Reading a minibinder's interface with a Streptomyces DUF1795 protein

The surface this binder covers on a Streptomyces DUF1795 domain-containing protein is a phenylalanine-rich hydrophobic patch bordered by acidic residues. The binder is a 67-residue minibinder. All structures and binding outcomes here are computed predictions, with no experiment behind them.

Target sequence: MLVLALIGGAVWWANRGEDGPLAGRPRVTDAEAGLSYAVPEGWRHDTAKDEDLIDAFSSQMTKKAEADGPSSAFMTGPAGRPVAPADLKTATETAARSNAEFFFPDQPTTLQESRPATVGGRPAHTAVLRVATSDGDTAYLELTVVAVDSAHTGFLLGLTTGGAPEDSALRELDEITASADTVTAAG

Starting binder: MERVYTVRVPVRLKDGREKTIEAEFVDNDLLFLKRALRKAGIKGSEISFDQKWKIQQAAFAARRAAR

Predicted structure:
């Protein structure tokens, strides 16, 4: 009943990133995840690279680096099953640890933040893991799981590596996540 | 029947050593990087994120090439 009344509102809300620090930036729309997000200056999204991802991820972008690879990456994807709002904290923390094993194997992690969040007006939860390295540098993994609707759950995963200042890199991931909005999920 | 992929990726460790990492994996294999580094005798803390990402992207590209 409210779908038609929300079409105009959904278009307006899909453009909310235009009011934040990433206003006017190009956006990635990931229909499989049910999410959209802004591409900051210095980052690159290449649609062909999205097709290379394993089934757990459906979009990616990376921050340009001068040599052998990126300093940061950001990915989205569908969760395998819907997650009820009451379960978001546990699901997010569990998935964050699992993703840390995938991207930072055998490196100690500490749960630095675990907080409720909102994306596109929908319930979400954010977990931040700090990943220790042997040279005193720090990497971060930030996962936000979003109950896009009652049938679809998606996630946003930010990865950044050490080097000073670590706080500005994590702030950049927070800004990308804050630019996120929900879209009609595929399937 | 799962397809098995193999990639060989040159990397540079934090201490300057150069190594070629051989990784074998299947679709949705969440442990392949851990296995590849262990096989090469490399701790995760000895290799920077951009070099680990290089291995991940090579694995993703190998999967795409097989489609």
């Amino acid at each position: 009943m409210l779908v038609l009344a929300l079409i105009g509102g959904a278009v307006w809300w899909a453009n909310r990133g235009e009011d934040g620090p990433l206003a006017g930036r190009p956006r990635v729309t990931d229909a499989e995840a049910g999410l959209s997000y802004a591409v900051p200056e210095g980052w690159r999204h290449d649609t062909a690279k999205d097709e290379d991802l394993i089934d757990a991820f459906s979009s990616q972008m990376t921050k340009k680096a001068e040599a052998d690879g990126p300093s940061s990456a950001f990915m989205t994807g569908p969760a395998g099953r819907p997650v009820a709002p009451a379960d978001l904290k546990t699901a997010t923390e569990t998935a964050a640890r699992s993703n840390a094993e995938f991207f930072f194997p055998d490196q100690p992690t500490t749960l630095q933040e675990s907080r409720p969040a909102t994306v596109g007006g929908r319930p979400a939860h954010t977990a931040v893991l700090r990943v220790a390295t042997s040279d005193g540098d720090t990497a971060y993994l930030e996962l936000t799981v979003v109950a896009v609707d009652s049938a679809h759950t998606g996630f946003l995963l930010g990865l950044t590596t050490g080097g000073a200042p670590e706080d500005s890199a994590l702030r950049e991931l927070d800004e990308i996540t804050a630019s996120a909005d929900t879209v009609t999920a595929a399937g | 029947m799962e397809r098995v992929y193999t990639v060989r990726v040159p990397v540079r460790l934090k201490d300057g050593r150069e190594k070629t990492i051989e990784a074998e994996f299947v679709d949705n294999d969440l442990l392949f990087l851990k296995r590849a580094l262990r096989k090469a005798g490399i701790k995760g803390s000895e290799i920077s994120f951009d070099q680990k990402w290089k291995i991940q992207q090579a694995a993703f590209a190998a999967r795409r090439a097989a489609r």

At the start, the binder's second helix sets F49, W53 and F60 against the target, while binder K34, R63 and R64 form salt bridges with the acidic border. Mutations are always in the binder and are made on the template, the best design so far.

Would F49P, F60Q and R63K disrupt binding? Yes, predicted binding is disrupted, and the design has no reliable bound structure. Proline removes the ring that lies against target F104, L159 and T161, a plausible cause, though the three mutations are not separated here.

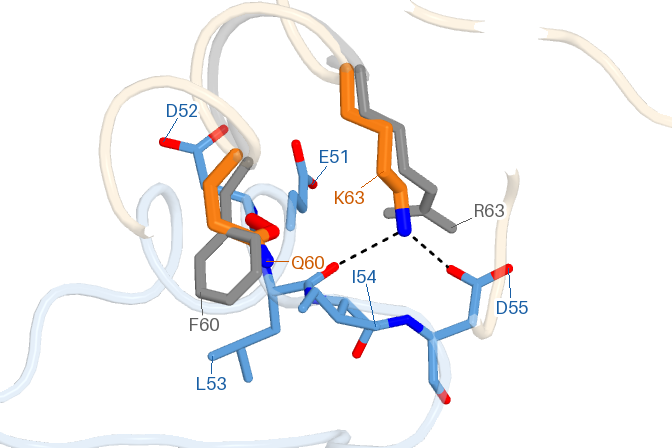
F60Q and R63K beside target E51 to D55, with old side chains gray, new ones orange and target residues blue. Only one of the repeated predictions is pictured each time, with dashes for its possible hydrogen bonds; the text counts only contacts that most of the models share.

Do K52I, W53K and R63I impair binding? Yes, modelled binding is impaired, and the binder's placement is uncertain. W53 rests against target T62, P70, A73, M75 and F103, a largely nonpolar pocket that probably suits a charged lysine poorly.

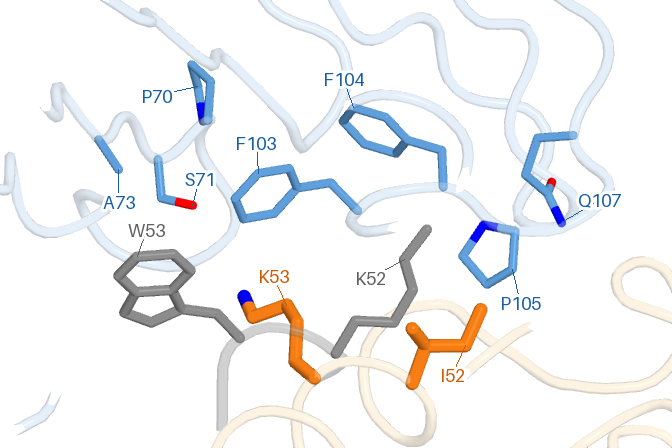
W53K and K52I near target P70, A73, F103 and Q107.

Does K34A with W53Y tend to improve or spoil binding? It tends to spoil predicted binding, leaving no dependable complex. Alanine cannot keep the salt bridges to target E101 and D106, and tyrosine may fill the tryptophan pocket less well.

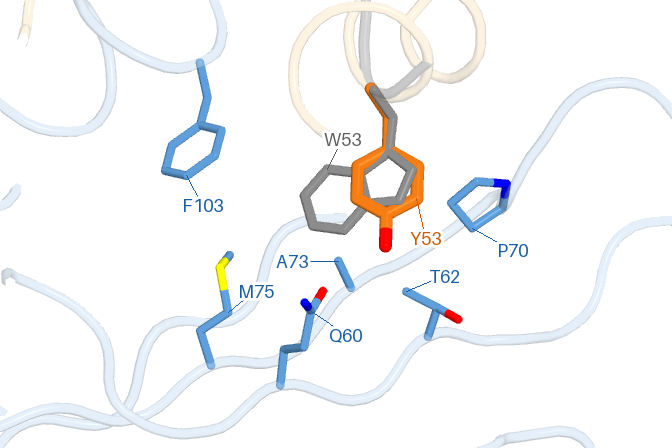
W53Y, laid onto the earlier design's pose, among target T62, P70, A73, M75 and F103.

Is the design with K19V, Q56F and R63K worth synthesizing for tighter binding? Likely yes: it is predicted to bind better and becomes the template. F56 gives up glutamine's hydrogen bond to the target F102 backbone but still meets F102 and F103, where ring-to-ring packing may be more valuable. Binder K63 keeps the salt bridge to target D55 and trades a hydrogen bond with the L53 backbone for contact with I54. Binder position 19 makes no lasting contact before or after.

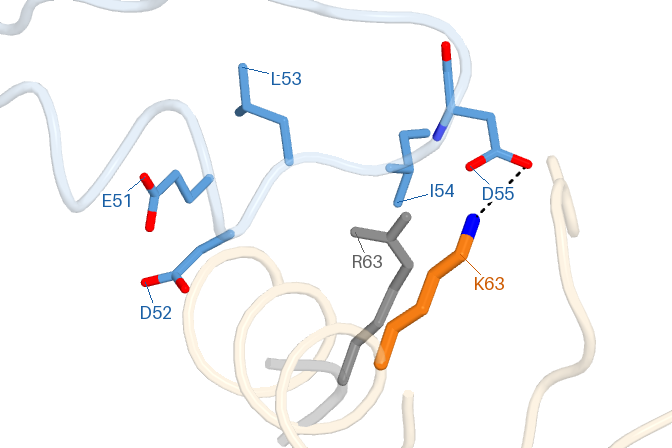
R63K beside target L53, I54 and D55.

Is binding gained or reduced with W53I and F60Y? Greatly reduced, in the prediction, with no trustworthy placement. Isoleucine probably underfills the pocket, while tyrosine adds a hydroxyl to the ring that meets target D52, L53 and I54.

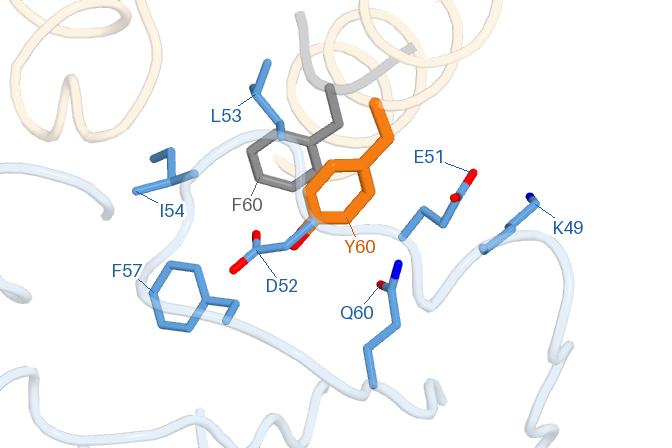
F60Y near target D52, L53, I54 and F57.

What do L33Y and L37V do to binding? They weaken computed binding, and no clear complex emerges. Both leucines sit in the binder's first helix, L33 leaning on target P105 and L37 just grazing it. Tyrosine may be too bulky there, or valine may unsettle the helix.

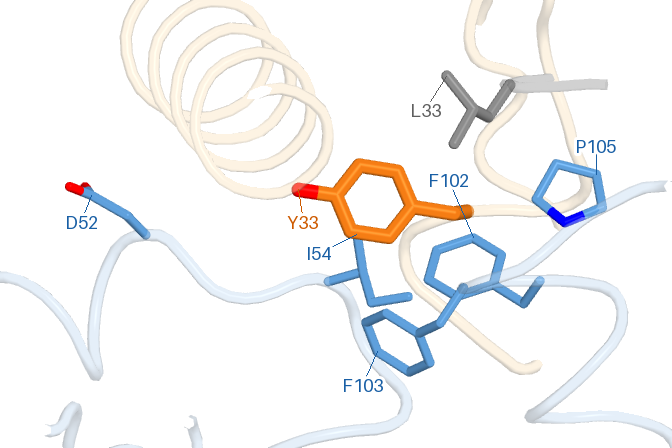
L33Y, laid onto the earlier design's pose, near target F102, F103 and P105.

Would L30I and W53L disrupt binding? Yes, severely, according to the prediction, which cannot place the binder with confidence. In the template, loop residue L30 touches target F102. Leucine keeps position 53 hydrophobic, so tryptophan's size and shape may matter too.

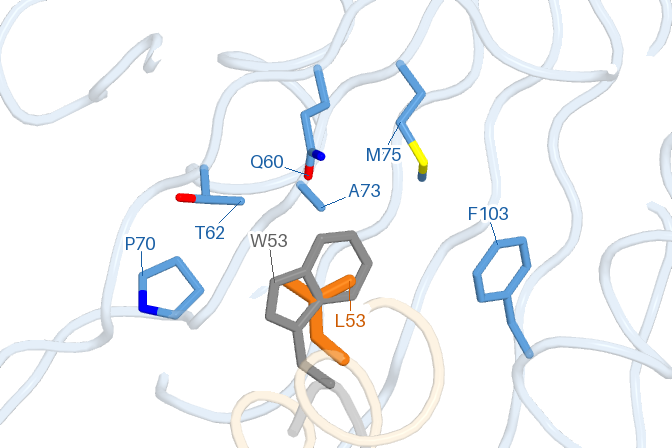
W53L among target T62, P70, A73, M75 and F103.

Do R12P and F60L impair binding? Yes, binding is expected to suffer, and the bound geometry is unresolved. Binder R12 has no stable target contact, but proline could distort its strand. Leucine also changes the surface offered to target D52, L53 and I54.

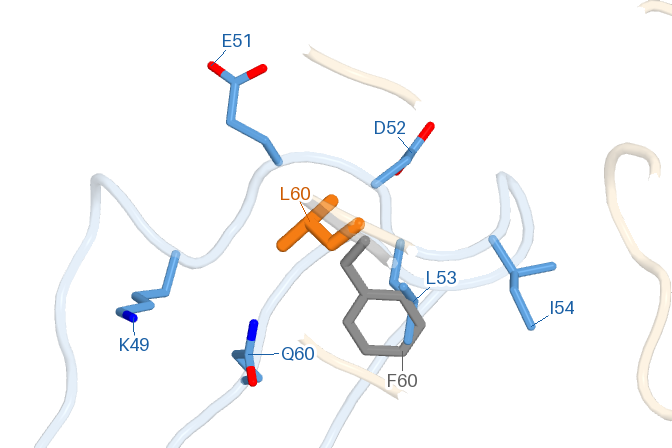
F60L near target D52, L53 and I54.

Does L37G with S45Y tend to improve or spoil binding? It tends to spoil modelled binding, with no convincing docked structure. Binder S45 hydrogen-bonds to target S134 through its own backbone, and L37 only brushes target P105, so side-chain contacts explain little. Glycine may loosen the first helix.

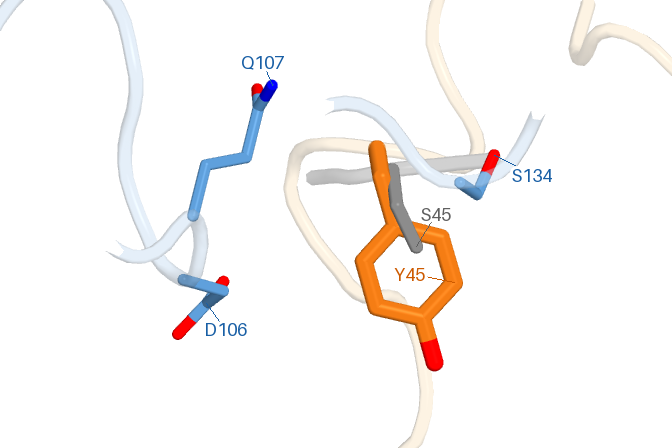
S45Y near target D106, Q107 and S134.

Is the design with G44A and F56Y worth synthesizing? No, it is predicted to bind worse, and its position on the target is unclear. The added hydroxyl may sit poorly against target F102 and F103, or the binder's loop near target P105 and Q107 may need glycine's flexibility.

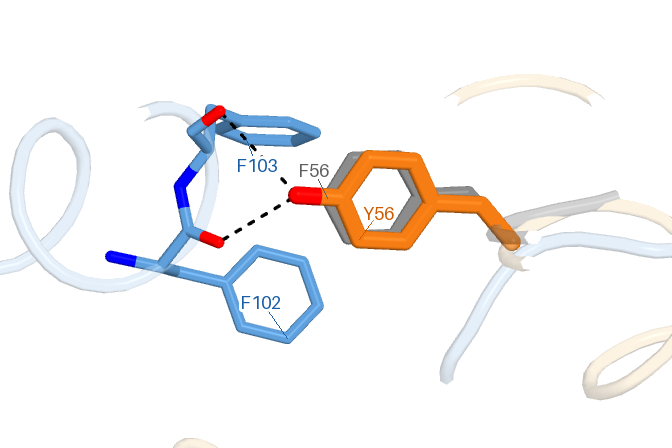
F56Y beside target F102 and F103.

Is binding gained or reduced with D50G and F60Q? Predicted binding is gained, and this design becomes the template. Glycine removes a negative charge close to target D68, plausibly easing repulsion, and binder Q51 now rests on D68 and hydrogen-bonds to its backbone. Binder Q60 still meets target D52 and L53, though both it and K63 lose contact with target I54. A ring at position 60 therefore seems dispensable.

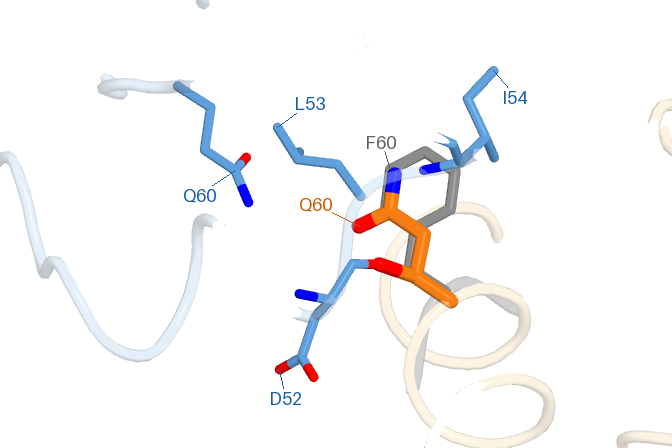
F60Q beside target D52, L53 and I54.

What do T6P and F49P do to binding? They sharply weaken it in the model, leaving no credible complex. F49 now nestles among target S71, S72, A73, F104, L159 and T161, a reach proline cannot match. Binder T6 has no regular target partner, but proline could damage its strand.

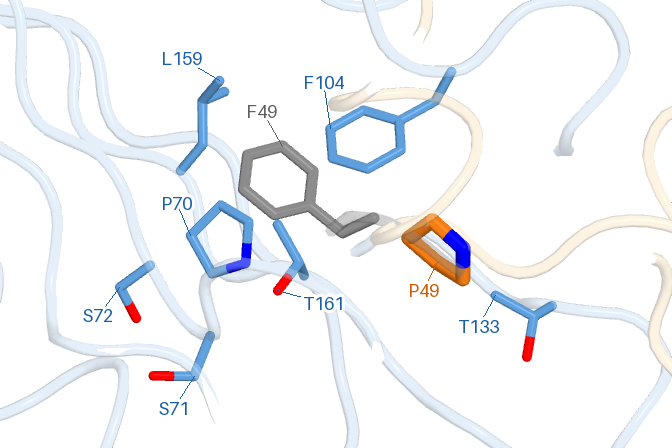
F49P near target S71, S72, F104, L159 and T161.

Would K34I, K52R and Q60W disrupt binding? Yes, predicted binding falls steeply, and the binder cannot be reliably positioned. Isoleucine forfeits the salt bridge to target D106. The larger arginine and tryptophan may also fit poorly, the first by target F103 and Q107, the second by D52 and L53.

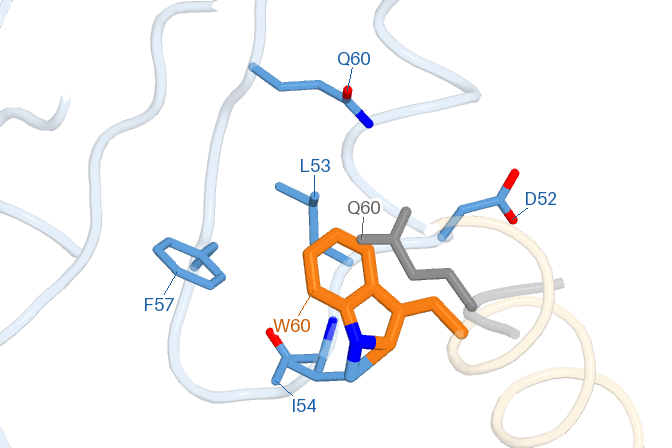
Binder Q60W near target D52, L53, I54 and F57.

Do R12E and L37G impair binding? Yes, computed binding is badly impaired. Their faint contacts with target D68 and P105, respectively, vanish, and the binder shifts. Its L33 and A36 replace L30 and F32 on target F102, and its D29 pairs with target R81. A destabilized helix or a new negative charge near D68 could be responsible.

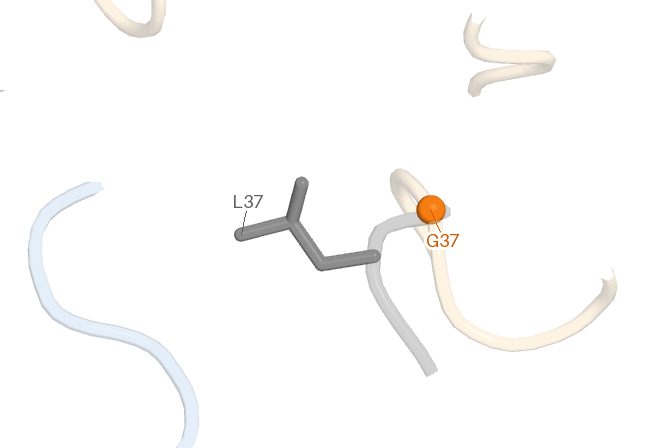
L37G, with the old binder laid onto the new pose and no target residue close enough to draw.

Does Q51Y with K52A tend to improve or spoil binding? It improves predicted binding greatly, giving a new template. Y51 stays against target D68 without the backbone hydrogen bond. A52 gives up lysine's hydrogen bonds to target Q107 and the F103 backbone, and sits against F103 instead. Binder L30 moves to target S98 and N99, and binder L33 to target F102. A snugger fit may outweigh the lost bonds, though neither mutation can be credited alone.

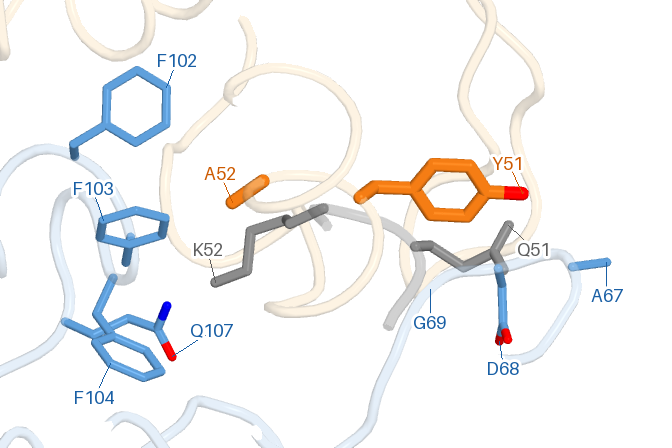
Q51Y and K52A near target D68, F103 and Q107.

Is the design with W53I and A61E worth synthesizing? No, it is expected to bind far worse. I53 still reaches target P70 and F103 but loses T62, A73 and M75. Binder E61 puts a negative charge near target D52, where alanine had no lasting contact. Both an underfilled pocket and repulsion may contribute.

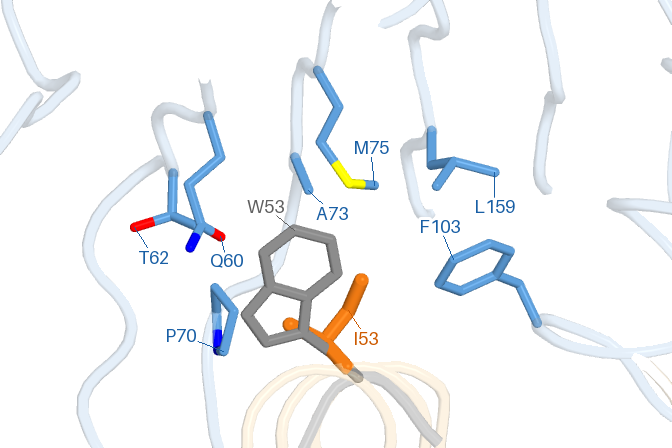
W53I among target T62, P70, A73, M75 and F103.

The best design overall carries K19V, D50G, Q51Y, K52A, Q56F, F60Q and R63K. It is predicted to bind far better than the start, with a confidently modelled interface.

Final binder: MERVYTVRVPVRLKDGREVTIEAEFVDNDLLFLKRALRKAGIKGSEISFGYAWKIFQAAQAAKRAAR

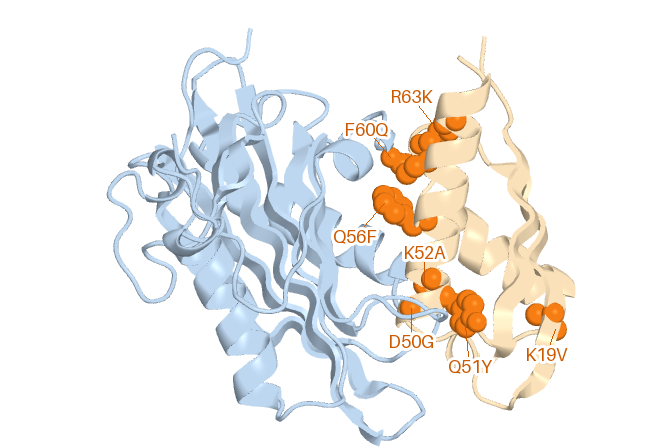
The final complex, with the target pale blue, the binder pale orange and side chains that differ from the start as orange spheres.

The predictions favor an aromatic core on the binder's second helix: F49 against target F104, L159 and T161; W53 in the pocket of target T62, P70, A73, M75 and F103; and F56 against target L53, F57, M75, F102 and F103. Beside this core they favor small, uncharged residues at binder positions 50 and 52 and tyrosine at 51, and they accept glutamine at 60. At the border, positive side chains suit the site, with binder K34 pairing with target E101 and D106, and binder K63 with target D55.

Every design replacing F49 or W53 fares worse, although each also carries other mutations. With the same caution, the predictions argue against negative charges near target D52 or D68, prolines in the binder's first strand, and shrinking L37 in its first helix.